# Editing a minibinder against 7,8-dihydroneopterin aldolase

The target is bacterial 7,8-dihydroneopterin aldolase.

Target sequence: MAIDKITLKNMKFFAYHGVYEKERLEGQNFFIDVEMYLDLRKPGVTDNLEDTINYSDVYKLVQKITQGNSFKLIEKLAESISGEILSTFTRIETVKVRVRKPQAPIGGVLDWAEVEVERSAHGA

Starting binder sequence: HLSPRAQQIIRRLAQLRQDFINIKKATARGKADLKLFLRRLEAAKGDTAEEARVRAHIAEIRQFLAFLPEYREEAIQEYAELQRELAQQ

Backbone model:
Amino acid sequence: MAIDKITLKNMKFFAYHGVYEKERLEGQNFFIDVEMYLDLRKPGVTDNLEDTINYSDVYKLVQKITQGNSFKLIEKLAESISGEILSTFTRIETVKVRVRKPQAPIGGVLDWAEVEVERSAHGA
Amino acid sequence: HLSPRAQQIIRRLAQLRQDFINIKKATARGKADLKLFLRRLEAAKGDTAEEARVRAHIAEIRQFLAFLPEYREEAIQEYAELQRELAQQ
């Protein structure tokens, strides 16, 4: 299992995810982290762009999924992002996705609600 | 009797058709939201803090709407390429 990772942290996308009508009609910003676990020794030695993951391509993929859909649950958004990353970038062994919703309507004071999923190319 | 590649292409084409539907829905949603917030901007006249919040939100809606044509264009190109490849199977 790889312990090296590439992280895209705190990607901001405006979108319409949520179960409540106000969330689905008015939208809000969602903040997403993606950690991609793969062996980085080869690109660290070769200095060759072909040997690593193009993080611009990952950003665009996350953007398309996040802004191209309106899911009820941020769990579904996180699941969709992790699945598409693993299927698109086959060198990634494990992906961890965090989705933050700063305006969670839970009737209390907090900074955000967050879902984190971890998925591997080998399943489990 | 379809080849494994042809089956893969057919599944991808189906996903792209769903993407077109989703893009159309996202566009309609963003346009309705923009109309709502333009009305709120007018109602916020004279309240500087509320005007600023509403303008910031409108800017987010406009960026969202600006992204969707780019996504659609990429999906159209992929769809056409896969249709050509499928025809050669």
């Amino acid at each position: 299992m790889a312990i090296d990772k590439i992280t895209l942290k705190n990607m901001k996308f405006f979108a319409y995810h949520g179960v409540y009508e106000k969330e689905r009609l008015e939208g809000q910003n969602f903040f997403i982290d993606v950690e991609m676990y793969l062996d980085l020794r080869k690109p660290g030695v070769t200095d060759n762009l072909e040997d690593t993951i193009n993080y611009s391509d990952v950003y665009k993929l996350v953007q398309k999924i996040t802004q191209g859909n309106s899911f009820k649950l941020i769990e579904k958004l996180a699941e969709s992002i992790s699945g598409e990353i693993l299927s698109t970038f086959t060198r990634i062994e494990t992906v961890k996705v965090r989705v933050r919703k700063p305006q969670a309507p839970i009737g209390g004071v907090l900074d955000w609600a967050e879902v984190e999923v971890e998925r591997s190319a080998h399943g489990a | 009797h379809l080849s494994p590649r042809a089956q893969q292409i057919i599944r991808r084409l189906a996903q792209l058709r769903q993407d077109f539907i989703n893009i159309k829905k996202a566009t309609a949603r963003g346009k309705a939201d923009l109309k709502l917030f333009l009305r709120r901007l007018e109602a916020a006249k004279g309240d500087t803090a509320e005007e600023a919040r509403v303008r910031a939100h409108i800017a987010e809606i406009r960026q969202f709407l600006a992204f969707l044509p780019e996504y659609r264009e990429e999906a159209i190109q992929e769809y056409a390429e896969l249709q050509r490849e499928l025809a050669q199977q």

Every structure and every effect on binding described here comes from computation, not experiment.

## Trial 1

The binder's edits are Asn22 to Arg, Phe64 to Met and Glu74 to Tyr. In the starting design, the initial baseline, Asn22 hydrogen-bonds to target Asn69, Phe64 rests against target Phe14, Tyr16 and Gln67, and Glu74 forms a salt bridge with target Lys64.

For this variant, we'd expect far weaker binding than the baseline's. No reliable complex emerges, and the edits' effects cannot be separated.

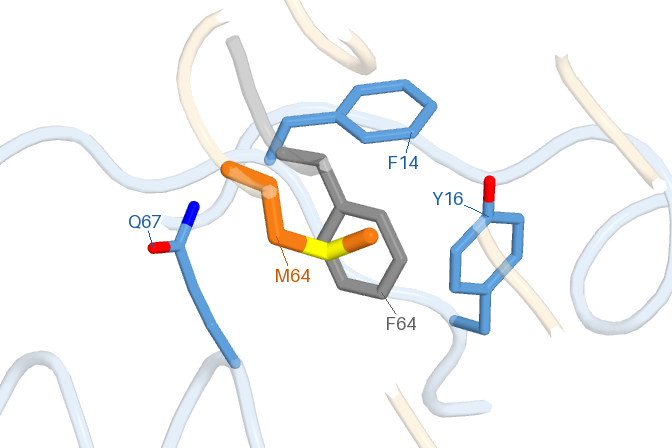
Phe64 to Met, with the old side chain gray, the new one orange, and target Phe14, Tyr16 and Gln67 blue. Each close-up shows one of several predicted models, with close polar atoms joined by dashes; some don't hold up in repeat predictions, and the text doesn't count them.

## Trial 2

The single edit Gly30 to Ala adds a methyl group where the binder's first helix grazes target Tyr16.

Introducing it is predicted to lower binding sharply. The binder cannot be placed with confidence, so no contacts explain the loss.

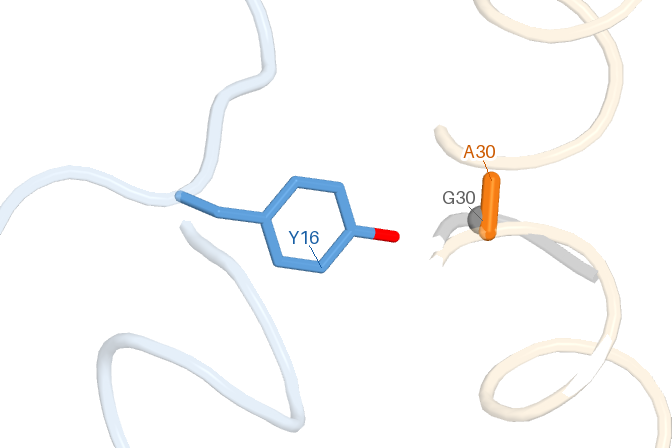
Gly30 to Ala beside target Tyr16, overlaid on the baseline's pose.

## Trial 3

Ala26 to Asn and Ala28 to Arg now accompany Gly30 to Ala. Ala26 brushes target Gln67 and Gly30 target Tyr16, while Ala28 has no lasting contact.

With these edits introduced, predicted affinity rises, and the variant becomes the baseline. Ala30 packs against target Tyr16, Asn26 skims target Gln67 through Ser70, and Arg28 stays unengaged. Binder Arg29 and Asp33 gain hydrogen bonds, though binder His57 loses one. Since Ala30 fares badly alone, its effect apparently depends on the accompanying edits.

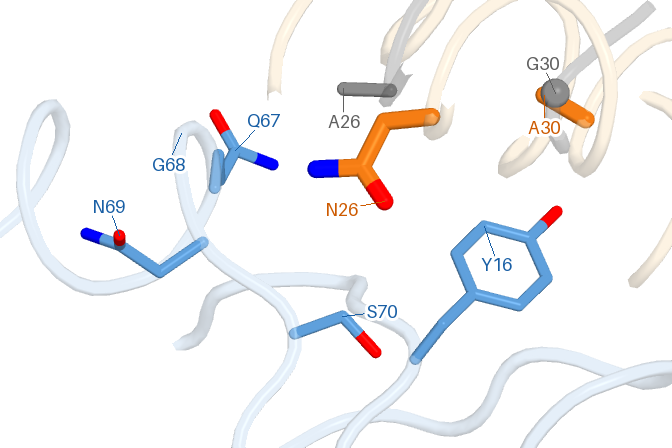
Ala26 to Asn and Gly30 to Ala, with target Tyr16 and Gln67 through Ser70.

## Trial 4

The edits are Arg29 to Lys, Leu36 to Pro and Phe67 to Ile. Arg29 contacts target Tyr16, Arg24 and Ser70, Leu36 meets target Glu26, and Phe67 covers target Gln63, Lys64 and Gln67.

The prediction is that binding is down. Lys29 lets go of target Arg24, Pro36 makes no steady contact, and Ile67 scarcely reaches the target. Lost packing may contribute, as may proline's tendency to disrupt helices.

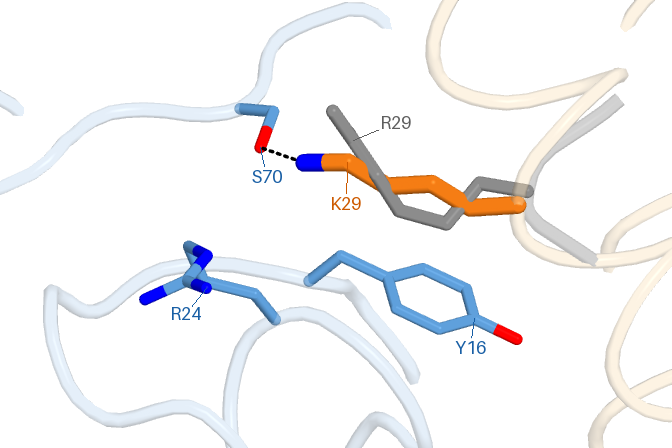
Arg29 to Lys, with target Tyr16, Arg24 and Ser70.

## Trial 5

The edit is Asp33 to Ser. The aspartate lies against target Tyr16 and Glu26, hydrogen-bonding to that tyrosine and to the backbone of target Gly27.

This variant is predicted to be a stronger binder and becomes the baseline. Ser33 keeps the tyrosine interactions and bonds to the backbone of target Leu25 and Glu26. Binder Asn26 and His57 also gain bonds to the target's backbone. A small, neutral hydroxyl probably fits better than a carboxylate beside the target's acidic Glu26.

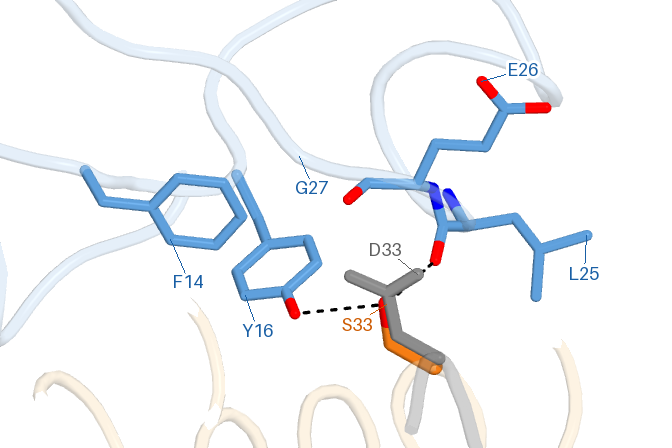
Asp33 to Ser, with target Phe14, Tyr16, Leu25, Glu26 and Gly27.

## Trial 6

This trial combines Arg29 to Lys, Leu36 to His and Phe37 to Asn. Arg29 lies along target Tyr16 and Arg24, Leu36 now meets target Leu25, and Phe37 leans on target Glu26.

We'd expect much weaker binding than the baseline's. His36 preserves the leucine's contact, but Lys29 only bonds to target Ser70, and Asn37 hardly engages. Losing the broad, flat surfaces of arginine and phenylalanine is a plausible cause.

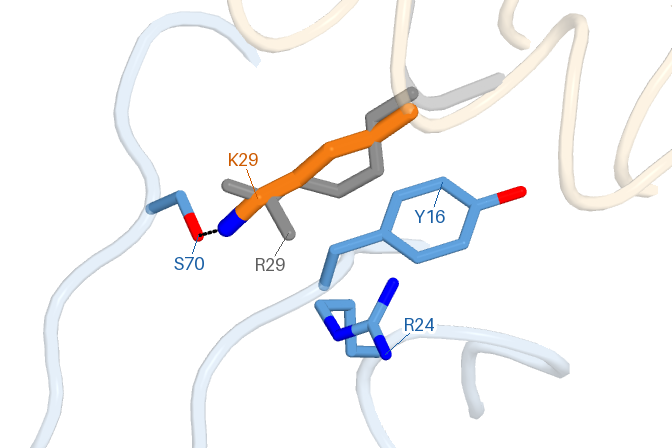
Arg29 to Lys near target Tyr16, Arg24 and Ser70.

## Trial 7

The edits are His1 to Gln, Glu60 to Gln and Phe64 to His. His1 has no steady partner. Glu60 pairs with target Lys12 and contacts target Phe14 and Asn29, while Phe64 touches target Phe14, Ala15, Tyr16 and Gln67.

Introducing them is predicted to leave binding about the same, and the baseline stays. Gln60 retains only its packing against target Phe14. His64 contacts target Tyr16 and Gln67, hydrogen-bonding to the latter's backbone. Gains and losses may cancel.

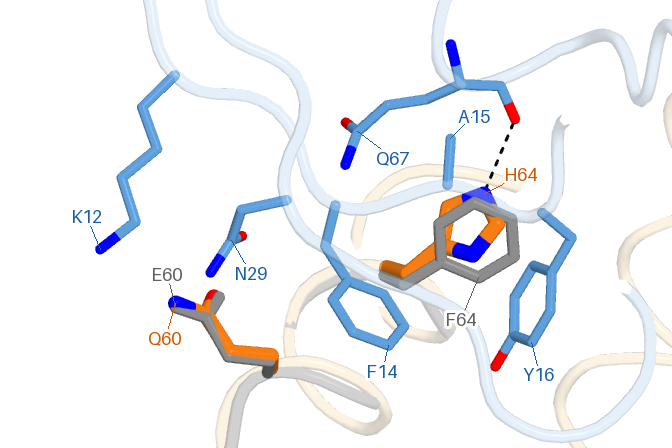
Phe64 to His and Glu60 to Gln, with target Lys12, Phe14, Tyr16, Asn29 and Gln67.

## Trial 8

Ala30 to Leu comes with Arg40 to Phe and Phe67 to Gln. Ala30 sits against target Tyr16, Arg40 forms a salt bridge with target Glu26, and Phe67 covers target Gln63, Lys64 and Gln67.

With these edits, computed affinity falls steeply, leaving no dependable pose. Crowding, a broken charge pair and lost aromatic packing are all possible causes.

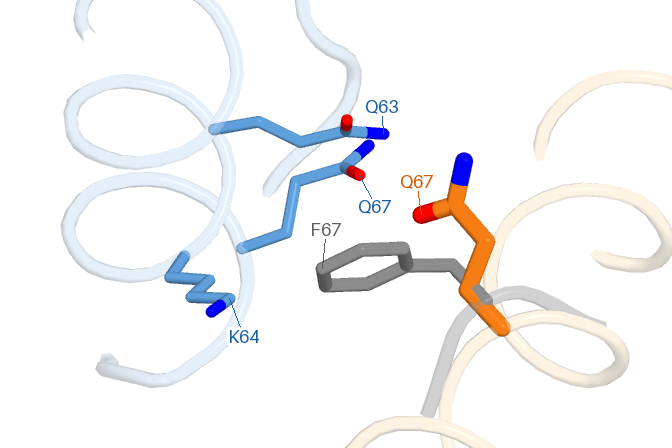
Phe67 to Gln, overlaid on the baseline's pose, with target Gln63, Lys64 and Gln67.

## Trial 9

The edits are Leu36 to Trp, Phe37 to Arg and Phe67 to Ser. The old residues pack, respectively, against the target's Leu25, its Glu26 and its helix around Lys64.

The computed call is that binding is far down. The bound arrangement is uncertain, but replacing both phenylalanines with polar residues may weaken the grip of both binder helices.

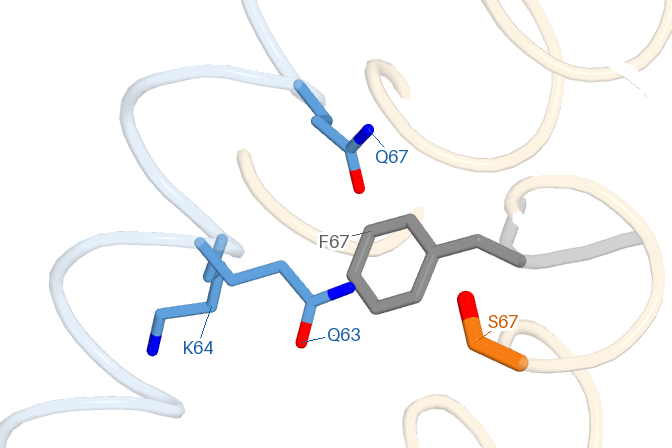
Phe67 to Ser, with target Gln63, Lys64 and Gln67.

## Trial 10

The second helix receives Glu60 to Lys, Leu68 to Ile and Glu74 to Asp. Glu60 and Glu74 form salt bridges with target Lys12 and Lys64, respectively, and Leu68 grazes target Gln67.

The variant is modelled as a weaker binder than the baseline. Lys60 keeps only the contact with target Phe14, while Ile68 and Asp74 disengage. The lost salt bridges probably matter: lysine has the opposite charge to glutamate, and aspartate has less reach.

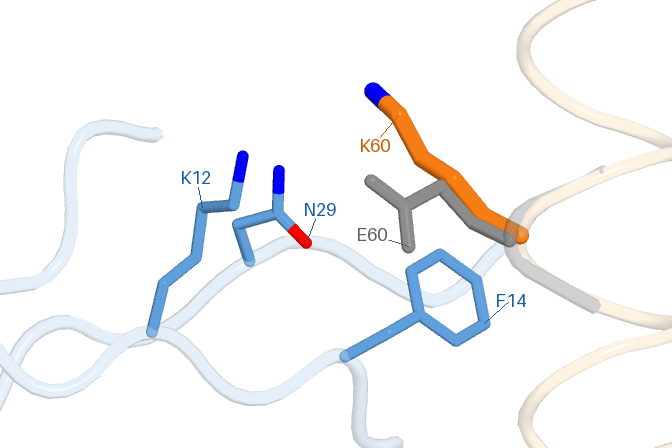
Glu60 to Lys, with target Lys12, Phe14 and Asn29.

## Trial 11

The edits are Ala30 to Tyr, Phe37 to Arg and Phe67 to Tyr. Ala30 meets target Tyr16, Phe37 target Glu26, and Phe67 the target helix around Lys64.

For this variant, we'd expect far weaker binding. No trustworthy pose is available to explain it, although tyrosine may be too bulky for the space alanine occupies.

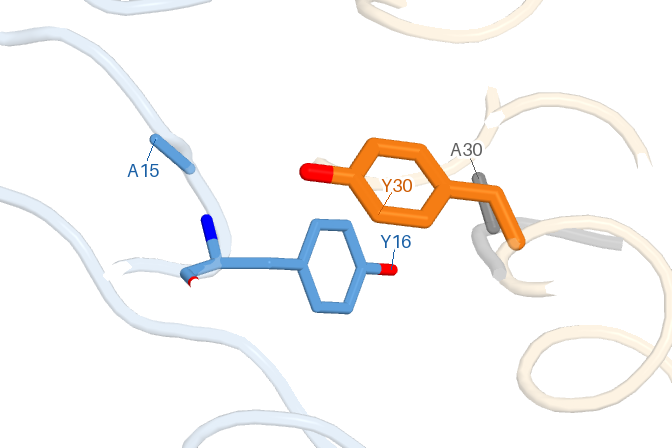
Ala30 to Tyr, overlaid on the baseline's pose, with target Ala15 and Tyr16.

## Trial 12

Gln83 to Glu changes a second-helix residue that has no persistent contact with the target.

Introducing it is expected to leave binding essentially intact, and it is not carried forward. Glu83 finds no partner either, so its charge probably lies too far away to matter.

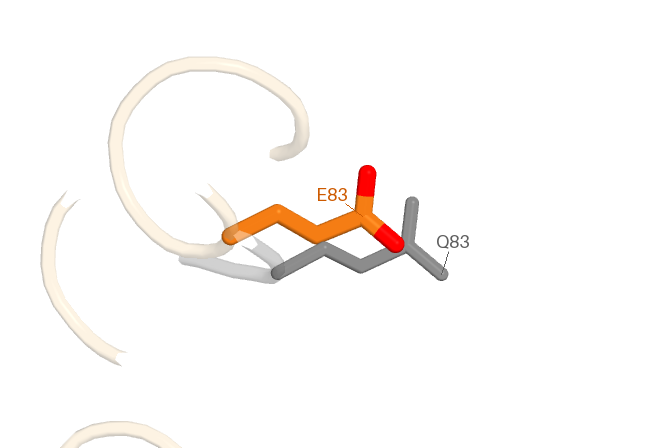
Gln83 to Glu, with no target residue near enough to draw.

## Trial 13

The edits are His57 to Ile, Phe64 to Glu and Tyr71 to Glu. His57 touches target Phe14 and bonds to the backbone of target Glu26. Phe64 spans target Phe14 through Tyr16 and Gln67, and Tyr71 rests on target Lys64 and Gly68.

With these introduced, predicted affinity drops greatly. Ile57 loses the backbone bond, Glu64 bonds to target Tyr16 but leaves target Phe14 and Ala15, and Glu71 keeps only target Lys64. Partly burying carboxylates in place of aromatic rings is probably costly.

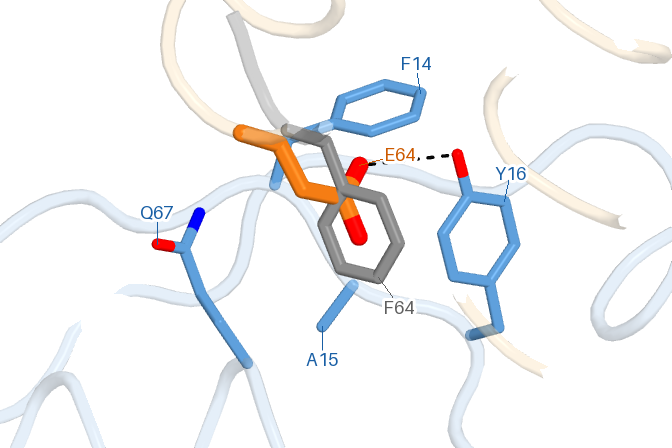
Phe64 to Glu, with target Phe14, Ala15, Tyr16 and Gln67.

## Trial 14

Asp19 to Asn and Lys25 to Ala accompany Phe64 to His. Of the old residues, only Phe64 steadily touches the target, at Phe14, Ala15, Tyr16 and Gln67.

The prediction is that binding is up, making this the baseline. His64 packs against target Tyr16 and Gln67 and bonds to the latter's backbone. Binder Gln63 gains a bond to target Gln67, and binder Asn26 settles against target Asn69. Unlike in trial 7, binder Glu60 is retained, which may let a benefit of histidine show. Asn19 and Ala25 stay unengaged but could contribute indirectly.

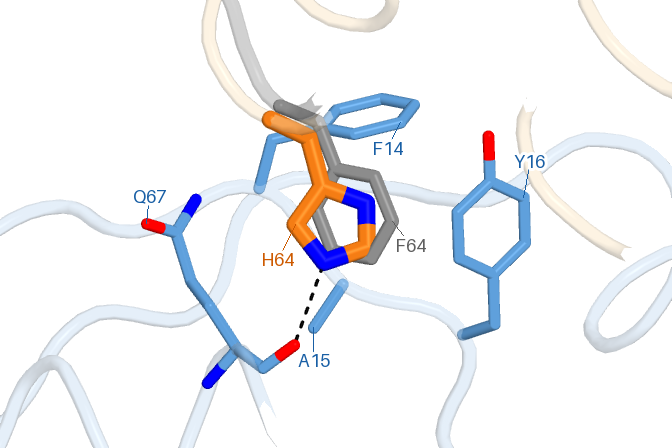
Phe64 to His, with target Phe14, Ala15, Tyr16 and Gln67.

## Trial 15

The edits are Asn22 to Gln, Asn26 to Ser and Arg29 to Ala. Asn22 bonds to target Asn69, and Asn26 to the backbone of target Gly68. Arg29 lies against target Tyr16 and Arg24, bonding to the latter's backbone.

This variant is predicted to be a much weaker binder. Gln22 touches target Asn69 without bonding, Ser26 makes only glancing contact, and Ala29 disengages. Together these losses probably loosen the first helix's hold.

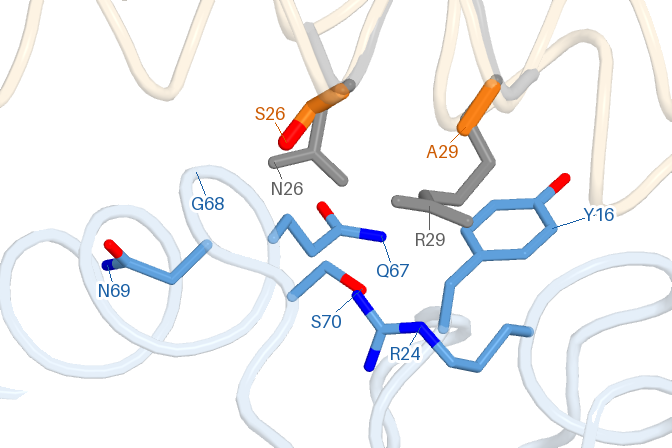
Asn26 to Ser and Arg29 to Ala, with target Tyr16, Arg24 and Gln67 through Ser70.

## Trial 16

The binder receives Arg29 to Glu, Glu60 to Ile and Gln63 to Leu. Arg29 engages target Tyr16 and Arg24, Glu60 engages target Lys12, Phe14 and Asn29, and binder Gln63 bonds to target Gln67.

We'd expect binding far below the baseline's. No pose is convincing, though isoleucine and leucine side chains cannot supply the polar interactions they replace, which may contribute.

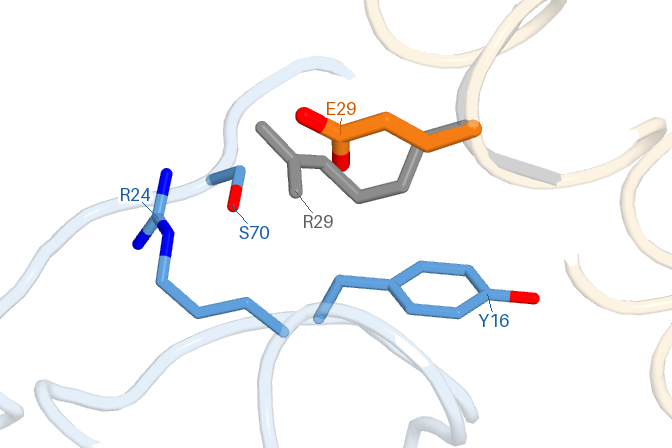
Arg29 to Glu, overlaid on the baseline's pose, with target Tyr16, Arg24 and Ser70.

## Trial 17

The edits are Asn26 to Phe, Ser33 to His and His64 to Phe. Each old residue hydrogen-bonds to the target's backbone: Asn26 at Gly68, Ser33 at Leu25 and Glu26, and His64 at Gln67.

Introducing them is predicted to lower binding greatly. Both phenylalanines pack against the target without hydrogen bonds, His33 keeps only target Glu26, and binder Asn22 loses its bond to target Asn69. Added bulk seems a poor substitute for these polar contacts.

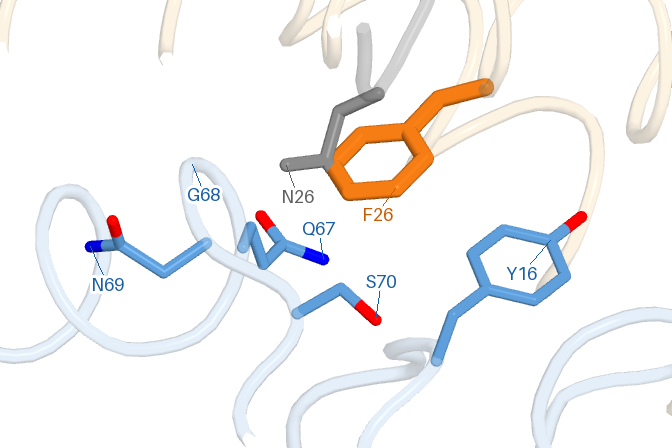
Asn26 to Phe, with target Tyr16 and Gln67 through Ser70.

## Trial 18

Phe67 to Arg replaces the ring lying across target Gln63, Lys64 and Gln67.

With this edit, modelled affinity falls. Arg67 touches target Gln63 and bonds to target Gln67 but leaves target Lys64, and binder Gln63 loses its own hydrogen bond. A ring likely suits the aliphatic stems of these target side chains better than a positive charge near lysine does.

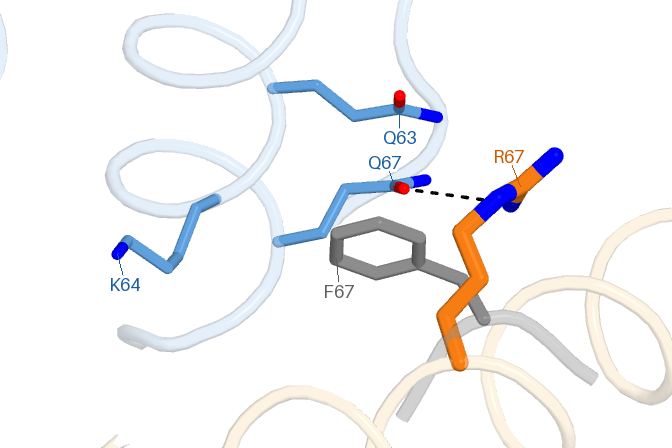
Phe67 to Arg, with target Gln63, Lys64 and Gln67.

## Trial 19

Asn22 to Asp alters the amide that hydrogen-bonds to target Asn69.

The computed call is that binding is down. Asp22 loses the bond and merely brushes target Gly68 and Asn69. Aspartate matches asparagine in size but is charged and lacks a side-chain donor, suggesting that the neutral amide matters.

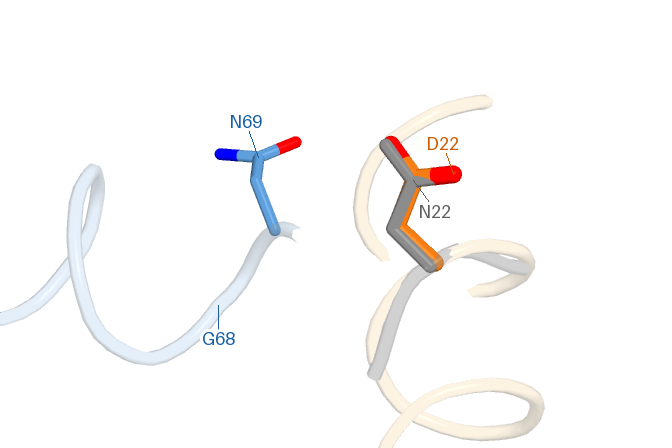
Asn22 to Asp, with target Gly68 and Asn69.

## What the target wants from a binder

The best design comes from trial 14 and is predicted to bind far more strongly than the start, with a confidently modelled interface. It carries Asp19 to Asn, Lys25 to Ala, Ala26 to Asn, Ala28 to Arg, Gly30 to Ala, Asp33 to Ser and Phe64 to His.

Final binder sequence: HLSPRAQQIIRRLAQLRQNFINIKANTRRAKASLKLFLRRLEAAKGDTAEEARVRAHIAEIRQHLAFLPEYREEAIQEYAELQRELAQQ

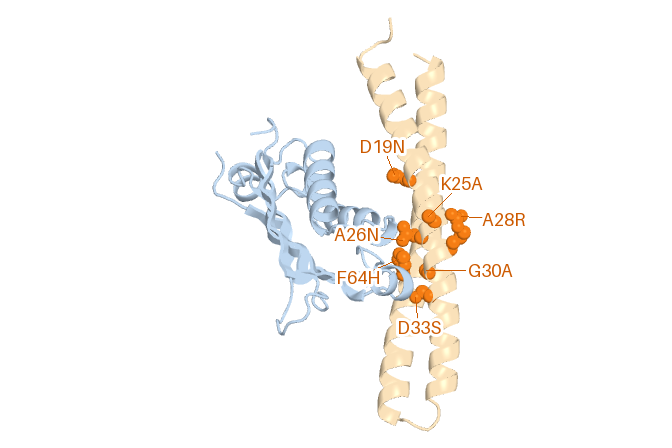
The final complex, with the target pale blue, the binder pale orange and side chains changed from the start as orange spheres.

On the binder's first helix, the predictions favor short amides at 22 and 26 facing target Gly68 and Asn69, and arginine at 29 along target Tyr16 and Arg24. Small residues suit the space beside that tyrosine: serine at 33, the only gain traced to a single edit, and alanine at 30, though only with accompanying edits. Binder Phe37 and Arg40 meet target Glu26 with packing and opposite charge.

On the second helix, they favor glutamates at 60 and 74 reaching target lysines, histidines at 57 and 64 that combine packing with bonds to the target's backbone, and Phe67 and Tyr71 against the target helix around Lys64.

They disfavor aspartate at binder positions 22 and 33, and arginine at 67. Less certainly, because the edits come in groups, they also argue against bulky residues at 26, 30 and 33, replacing Arg29, breaking the salt bridges, and trading interface rings for small or charged side chains.